A minibinder for the probable metallophosphoesterase MTH_1774

The starting design was a 68-residue minibinder set against the edge of a β-sheet in MTH_1774, a probable metallophosphoesterase from Methanobacteriales. All structures were computed, and each effect came from comparing predicted interfaces rather than from measurement.

Target sequence: MLIGVISDTHIPDRASEIPEAVFDAFRDVELILHAGDLTSPDILTELETLAPVECVQGNMDRHYGIETPRSRLFEIESFRVGLIHGEVYPRGDTQQLRYLGLELGADVLISGHTHQPFIRELEDMVLLNPGSPTVPRLTDPSVMVLRIDGEKLDAEIIRTGAPVCRSLNFRR

Starting design: MRRRIVFIFKDGGKLRVIDFTIDDDELSLEGFFALLAYLKRFKGVGPDELEFIVRAFLRLYRRRRRRR

Modelled complex:
């Protein structure tokens, strides 16, 4: 099963549109998982042109009156895939994220919130974050694609635009 | 361009994780041999896991060749 994973789109509150590269990356996906901070319900409609969309509530979505579940668990082939925005303290703390994943019963936990993509194995769980395709934080804009085939999964971070971390390089 | 891909294999309820980053200039025959050499450090990479990893490598390789 081919799954698109996206988070923190922030349209229209911080960005104007979904980058074309997202539609290219998700062209053949069968399901889209959005980890929250839309911040318009129109984003779900746009993504639904590609595949069915499942979404959870981000911290900014409440301010715009968007009603979505706080968390979800999907059983996809042999994997238990958790989806949550990931509002933990400290921000992005992997052990706190793991505790949320354990509470959900997840093998693989997808979160957002930090606007930074990562893939981290922590004990008996893999933590995934697709980053943000529009408003990344000190990193490249990104989404993620999952491929699940029985007991096999691959996760690929896909860049959706030009690098944004160039300010750290002064000797040009 | 650096590409991050992670393979997760479920075996008896336990996860085995193979994580690597590959640059576009490593998407080549030489890079494929380097991948195979890297995989020797992991236990339990059988024919099914290997096929899955090789298909992913070929997918990345084909994507690179579409560049102009």
């Amino acid at each position: 099963m081919l799954i698109g994973v996206i988070s923190d789109t922030h349209i229209p509150d911080r960005a104007s549109e979904i980058p074309e590269a997202v539609f290219d990356a998700f062209r053949d996906v069968e399901l889209i998982l959005h980890a929250g901070d839309l911040t318009s319900p129109d984003i779900l409609t746009e993504l639904e042109t590609l595949a069915p969309v499942e979404c959870v509530q981000g911290n900014m979505d409440r301010h715009y009156g968007i009603e979505t579940p706080r968390s979800r668990l999907f059983e996809i082939e042999s994997f238990r895939v958790g989806l949550i925005h990931g509002e933990v303290y400290p921000r992005g703390d992997t052990q706190q994220l793991r505790y949320l994943g354990l509470e959900l019963g997840a093998d693989v936990l997808i979160s957002g919130h930090t606007h930074q993509p990562f893939i981290r194995e922590l004990e008996d769980m893999v933590l995934l974050n697709p980053g943000s395709p529009t408003v990344p934080r000190l990193t490249d804009p990104s989404v993620m694609v999952l491929r699940i085939d029985g007991e096999k999964l691959d996760a690929e971070i896909i860049r959706t635009g030009a690098p944004v971390c160039r300010s750290l390089n002064f000797r040009r | 361009m650096r590409r991050r891909i992670v393979f997760i294999f479920k075996d008896g309820g336990k996860l085995r994780v193979i994580d690597f980053t590959i640059d576009d200039d490593e998407l080549s025959l030489e890079g494929f041999f380097a991948l195979l050499a890297y995989l020797k450090r992991f236990k339990g990479v059988g024919p099914d896991e290997l096929e899955f990893i090789v298909r992913a490598f070929l997918r990345l390789y084909r994507r690179r060749r579409r560049r102009r």

The binder's first strand paired with the target through backbone hydrogen bonds, from R4, V6, I8 and K10 to target I157, A155, L153 and E151, respectively. Binder I8 rested against target F79, V126 and L153, and K10 formed a salt bridge with target D107. The second strand added contacts through L15 and V17. The second helix lay alongside, with F52 over the paired target strand and R59 and R63 reaching target D154 and E156. All mutations below were in the binder.

1. R2T replaced a first-strand arginine that had no steady contact with the target. The variant was predicted to bind about as well as the starting design and was not kept. Threonine made no lasting contact either, which suggested that this side chain contributed little to recognition.

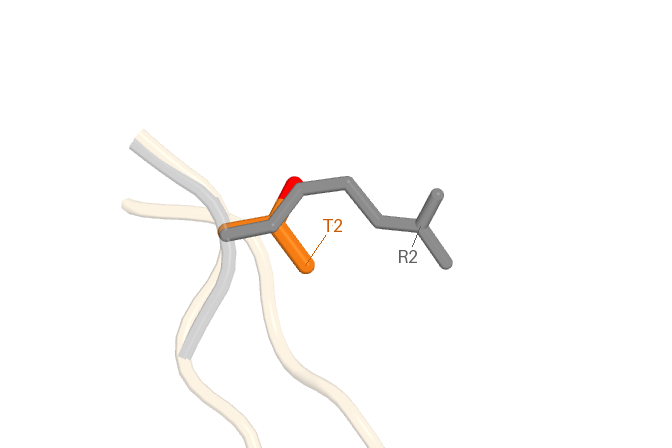
The R2T site, with no target residue near enough to draw; close-ups show the old side chain in gray, the new one in orange and target residues in blue. Each close-up shows one of several predicted models, with close polar atoms joined by dashes; only those that persist from model to model count as bonds in the text.

2. F52E put a carboxylate in place of the second-helix ring that lay against target K152, L153 and D154. The mutation was predicted to be highly unfavorable for binding. No reliable pose emerged. The ring probably supplied a broad nonpolar cover for the target strand, which glutamate could not provide, and the new charge may also have been repelled by target D149 and D154.

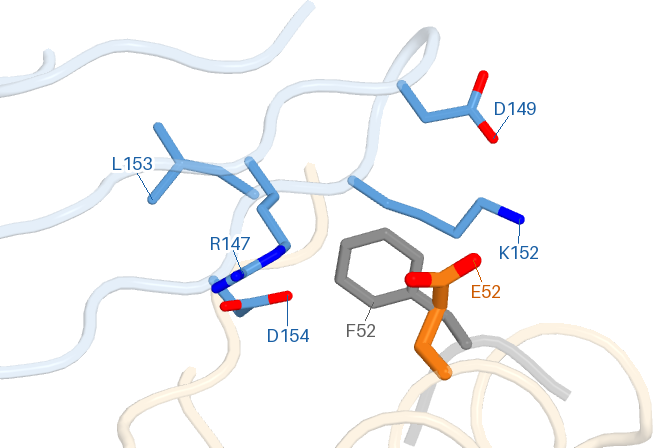
F52E with target R147, D149, K152, L153 and D154.

3. M1Q+L15Y+F52G altered three contacts: the N-terminal methionine with target R159, the second-strand leucine with target D107 and M125, and the phenylalanine with target K152 to D154. Predicted affinity was far lower than that of the starting design. The binder could not be placed with confidence. Losing the ring again was a plausible cause, although the three effects could not be separated.

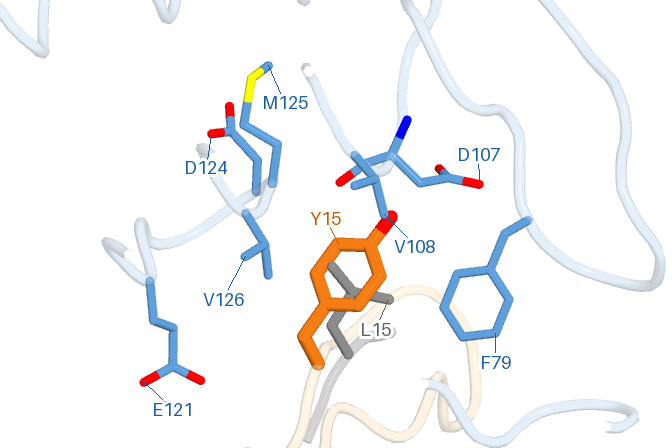
L15Y with target F79, D107, V108, E121, D124, M125 and V126.

4. F9Q+R59Q removed a first-strand ring that leaned on target K152 and a helix arginine that paired with target D154 while lying against the like-charged R147. The variant showed greatly reduced binding in the model. Its position on the target was uncertain. Glutamine offers neither an aromatic face nor a positive charge, so either mutation could have been responsible.

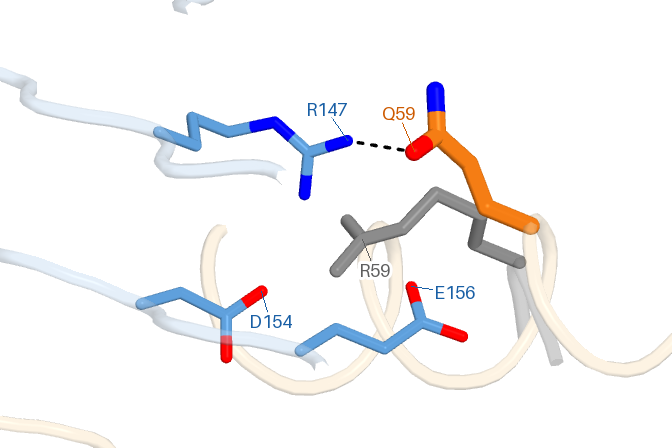
R59Q with target R147, D154 and E156.

5. D48A+A56G shortened two second-helix residues that only grazed the target, at K152 and D154, respectively. The pair seemed to enhance predicted affinity, and the variant became the best design so far. Both new residues remained marginal contacts, but binder F52 now touched target R147 and hydrogen-bonded to it through its backbone, and R59 gained a salt bridge with target E156. The first strand gave up its contacts from R4 to the target I157 backbone, from I5 to target E156 and from I8 to target F79. Smaller side chains may have let the helix settle more favorably, though neither mutation was tested alone.

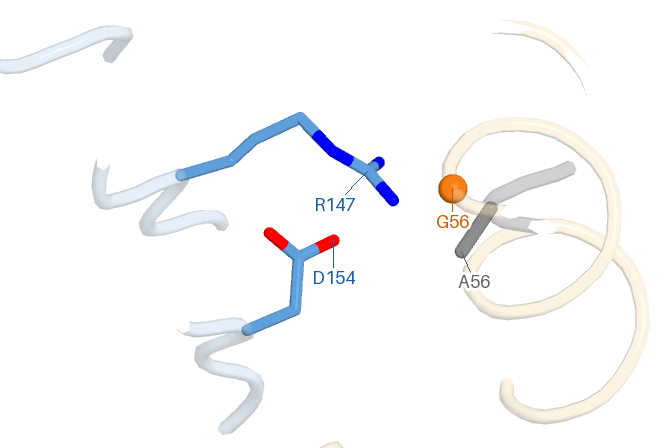
A56G with target R147 and D154.

6. F32I+F42E replaced phenylalanines in the first helix and a loop, neither in steady contact with the target. The variant and the best design so far were predicted to bind about equally, and the mutations were dropped. The new residues also stayed clear of the target. Binder R4 and I8 recovered their lost contacts, while R66 lost a salt bridge with target D28, shifts that apparently made little net difference.

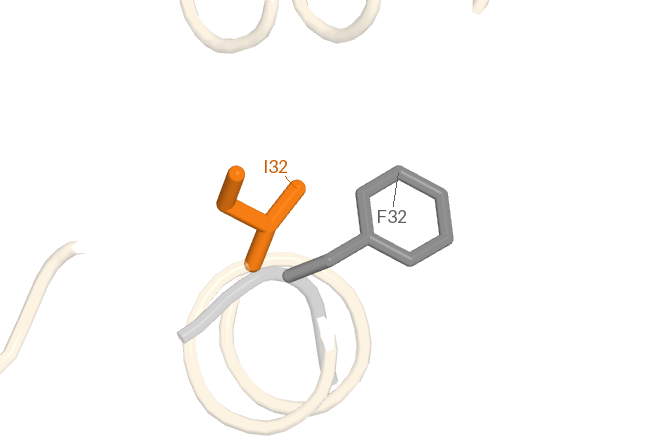
The F32I site, with no target residue within drawing range.

7. E49N neutralized a second-helix glutamate that brushed target K152. The variant was predicted to bind worse and was set aside. Asparagine brushed the same lysine, and the distant bridge between binder R66 and target D28 disappeared. The acid may have offered a loose electrostatic attraction to the lysine, but so faint a contact did not establish the cause.

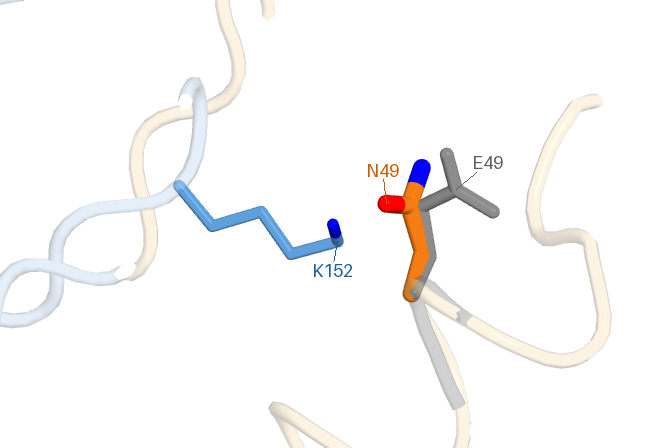
E49N with target K152.

8. L15Y+R63F introduced two aromatic rings. The leucine had by now lain against target E121, D124 and M125, with a backbone hydrogen bond to D124; the helix arginine had touched target E156 and I158 and paired with the former. The combination was computed to be strongly unfavorable for binding. The binder shifted, and although Y15 reached target V126 and hydrogen-bonded to the backbone of target D107, F63 only skimmed target D24, A25, R27 and D28. Binder R3 gained a bridge to target E156, but R59 lost its bridge to D154. The helix had probably lost important electrostatic anchoring, though the bulkier tyrosine may also have displaced the binder.

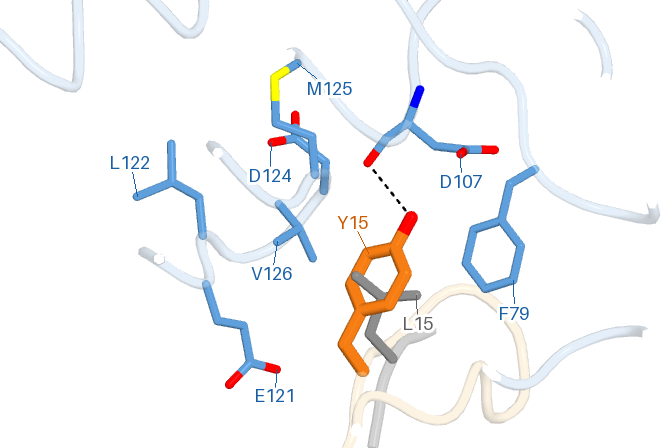
L15Y with target F79, D107, E121, L122, D124, M125 and V126.

9. F7L+K14N changed a first-strand ring resting on target D154 and a second-strand lysine at the fringe of target D124. Affinity, as modelled, fell far below that of the best design so far. Leucine still touched D154, while asparagine made no steady contact. Binder I5 and R59 both lost hold of D154, and R3 again paired with target E156. The ring may have helped organize its neighbors around the aspartate, but a contribution from the lost lysine could not be excluded.

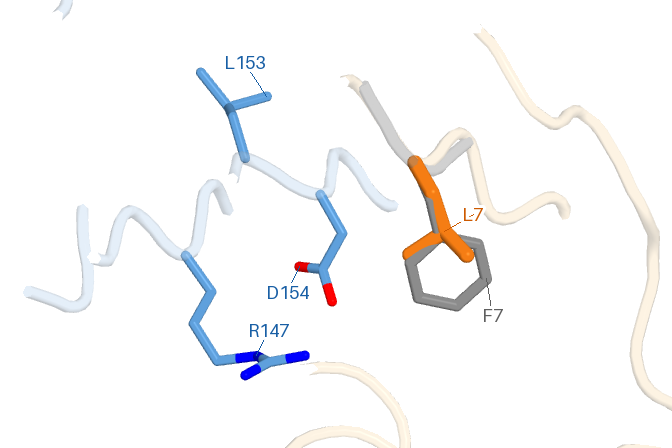
F7L with target R147, L153 and D154.

10. F9K+A48L+R55A replaced the ring on target K152 and two helix residues in slight contact with target K152 and R147, respectively. The variant showed much poorer predicted binding. K9 merely grazed target E151, L48 and A55 remained peripheral, and binder R59 lost its bridge to target D154. As in step 4, removing F9 accompanied a large decline, consistent with a useful contact between the ring and the lysine's hydrocarbon chain, although neither step isolated it.

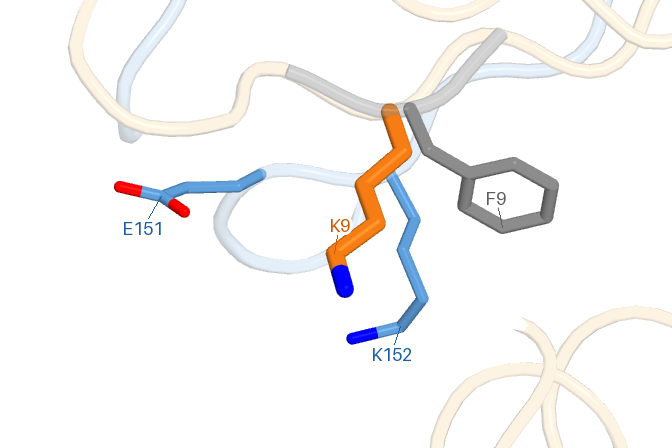
F9K with target E151 and K152.

11. L15Q placed a polar amide where leucine met target E121, D124 and M125. This single mutation seemed to diminish predicted affinity sharply. No dependable pose was found. Despite the surrounding acids, the site probably called for a compact nonpolar group beside the methionine, a reading that also fitted the two tyrosine-containing variants.

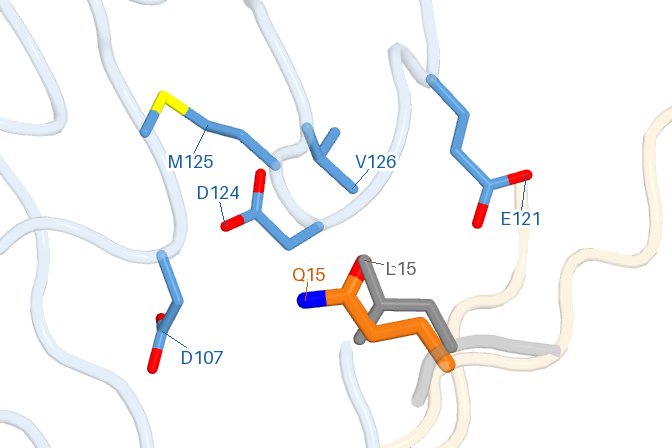
L15Q with target D107, E121, D124, M125 and V126.

12. D19P+R55E+R66A changed a second-strand aspartate with no steady target contact, the arginine that grazed target R147, and a helix arginine that paired with target D28 but lay near target R27. The variant was predicted to bind tighter than the best design so far and took its place. E55 formed a salt bridge with R147, while P19 and A66 made no steady contact. Binder R4 and I5 regained their contacts with target I157 and E156, though R59 lost both salt bridges. Turning a like-charge encounter into an ion pair was a likely benefit, and relief of repulsion near R27 may have helped, but the credit could not be divided.

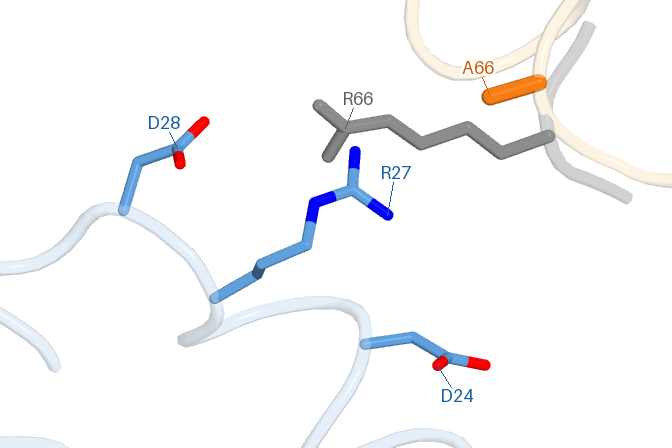
R66A with target D24, R27 and D28.

13. R64A trimmed a second-helix arginine that had no lasting contact with the target. The variant was predicted to bind better and was carried forward. Alanine made no contact either, but binder R59 left target L2 and R147 and restored its bridges with target D154 and E156. The effect was presumably indirect, perhaps from easing the crowding of positive charge in this arginine-rich helix.

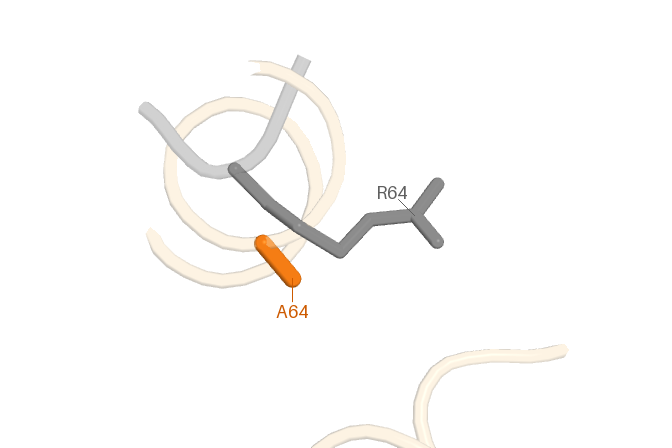
The R64A site, with no target residue close enough to show.

14. M1Q+K14R+E49N changed the methionine on target R159 and two residues that by then had no steady target contact. The set was predicted to be unfavorable for binding and was not retained. Q1 still lay against R159, R14 stayed out of contact, and N49 lightly touched target K152. The contacts explained little, but E49N had lowered predicted binding by itself in step 7 and was the likeliest cause.

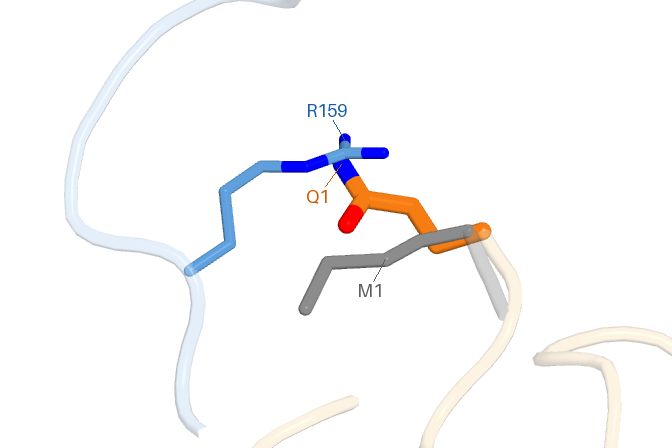
M1Q with target R159.

15. E30A+G44R altered first-helix and loop positions away from the interface. Predicted affinity appeared about the same, so the best design so far stood. Neither new residue engaged the target, and the loss of a contact between binder V17 and target V126 seemed to cost little.

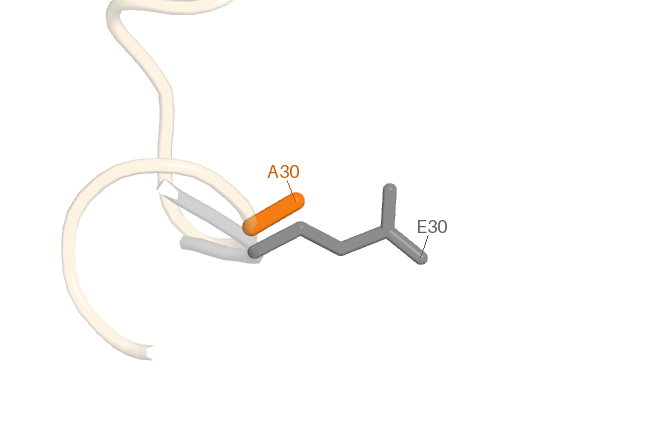
The E30A site, with no target residue near enough to include.

16. R3Y+I18F+D24P replaced a first-strand arginine that grazed target E156, along with second-strand and loop residues that made no steady contact. The variant showed reduced binding in the prediction and was dropped. Y3 only skimmed target E156 and I157, and F18 and P24 remained off the interface. Binder R67 gained a hydrogen bond to the backbone of target R159, while R63 no longer rested against E156. Weaker attraction to that acid or a disturbed binder fold could have accounted for the result.

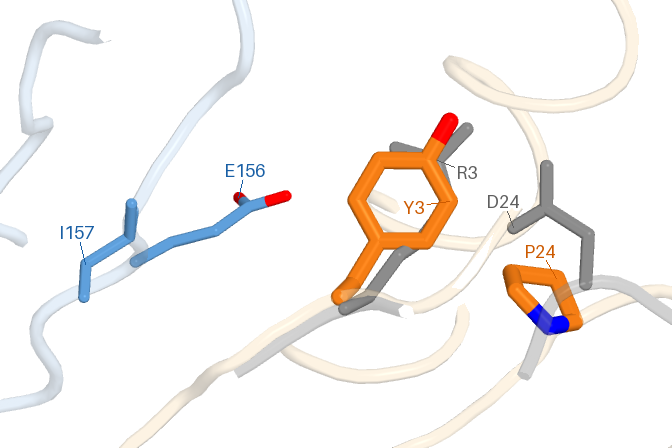
R3Y and D24P with target E156 and I157.

17. I22L exchanged a second-strand isoleucine, out of steady contact with the target, for its isomer. The variant was predicted to bind more weakly than the best design so far and was not kept. Leucine made no target contact either, so the interface offered no explanation; the β-branched isoleucine may simply have supported the strand better.

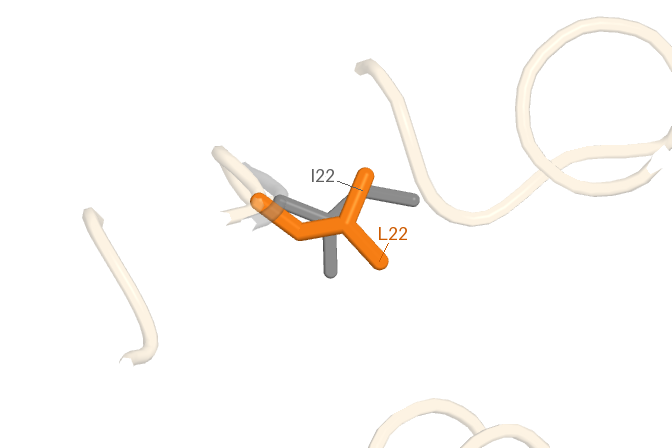
The I22L site, with no target residue close enough to draw.

The best design overall was that of step 13, D19P+D48A+R55E+A56G+R64A+R66A. It was predicted to bind far better than the starting design, and its interface was modelled with confidence.

Final design: MRRRIVFIFKDGGKLRVIPFTIDDDELSLEGFFALLAYLKRFKGVGPAELEFIVEGFLRLYRRARARR

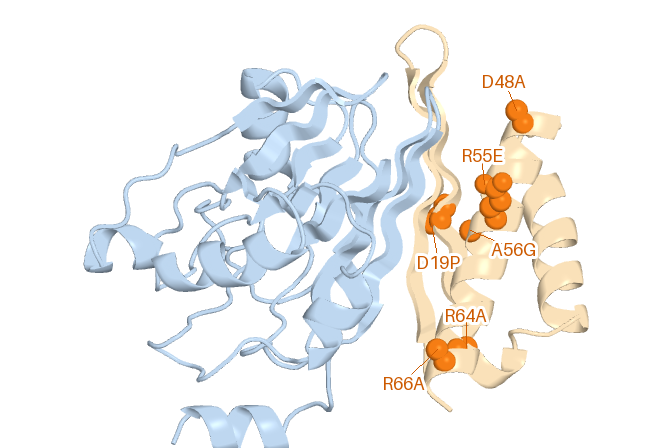
The whole final complex, with the target in pale blue, the binder in pale orange and the side chains that differ from the start as orange spheres.

For this target, the predictions favored a binder strand paired with target E151 to I157, with nonpolar V6 and I8 against target I119, F79 and V126, and K10 reaching target D107. These features were retained throughout rather than tested by mutation. The clearest side-chain preferences were an aromatic ring at binder position 52, covering target R147, D149 and K152 to D154, and leucine at position 15, beside target M125. Rings at positions 7 and 9 also appeared valuable, on the evidence of combined mutations.

Along the helix, the predictions favored complementary charges: glutamate at 55 for target R147, arginines at 59 and 63 for target D154 and E156, and glutamate retained at 49. Small residues at 48, 56, 64 and 66 accompanied the predicted gains. They argued against polar replacements for F52 or L15, against stripping the arginines that faced the target's acids, and against assuming that a residue outside the interface, such as I22, could be changed freely.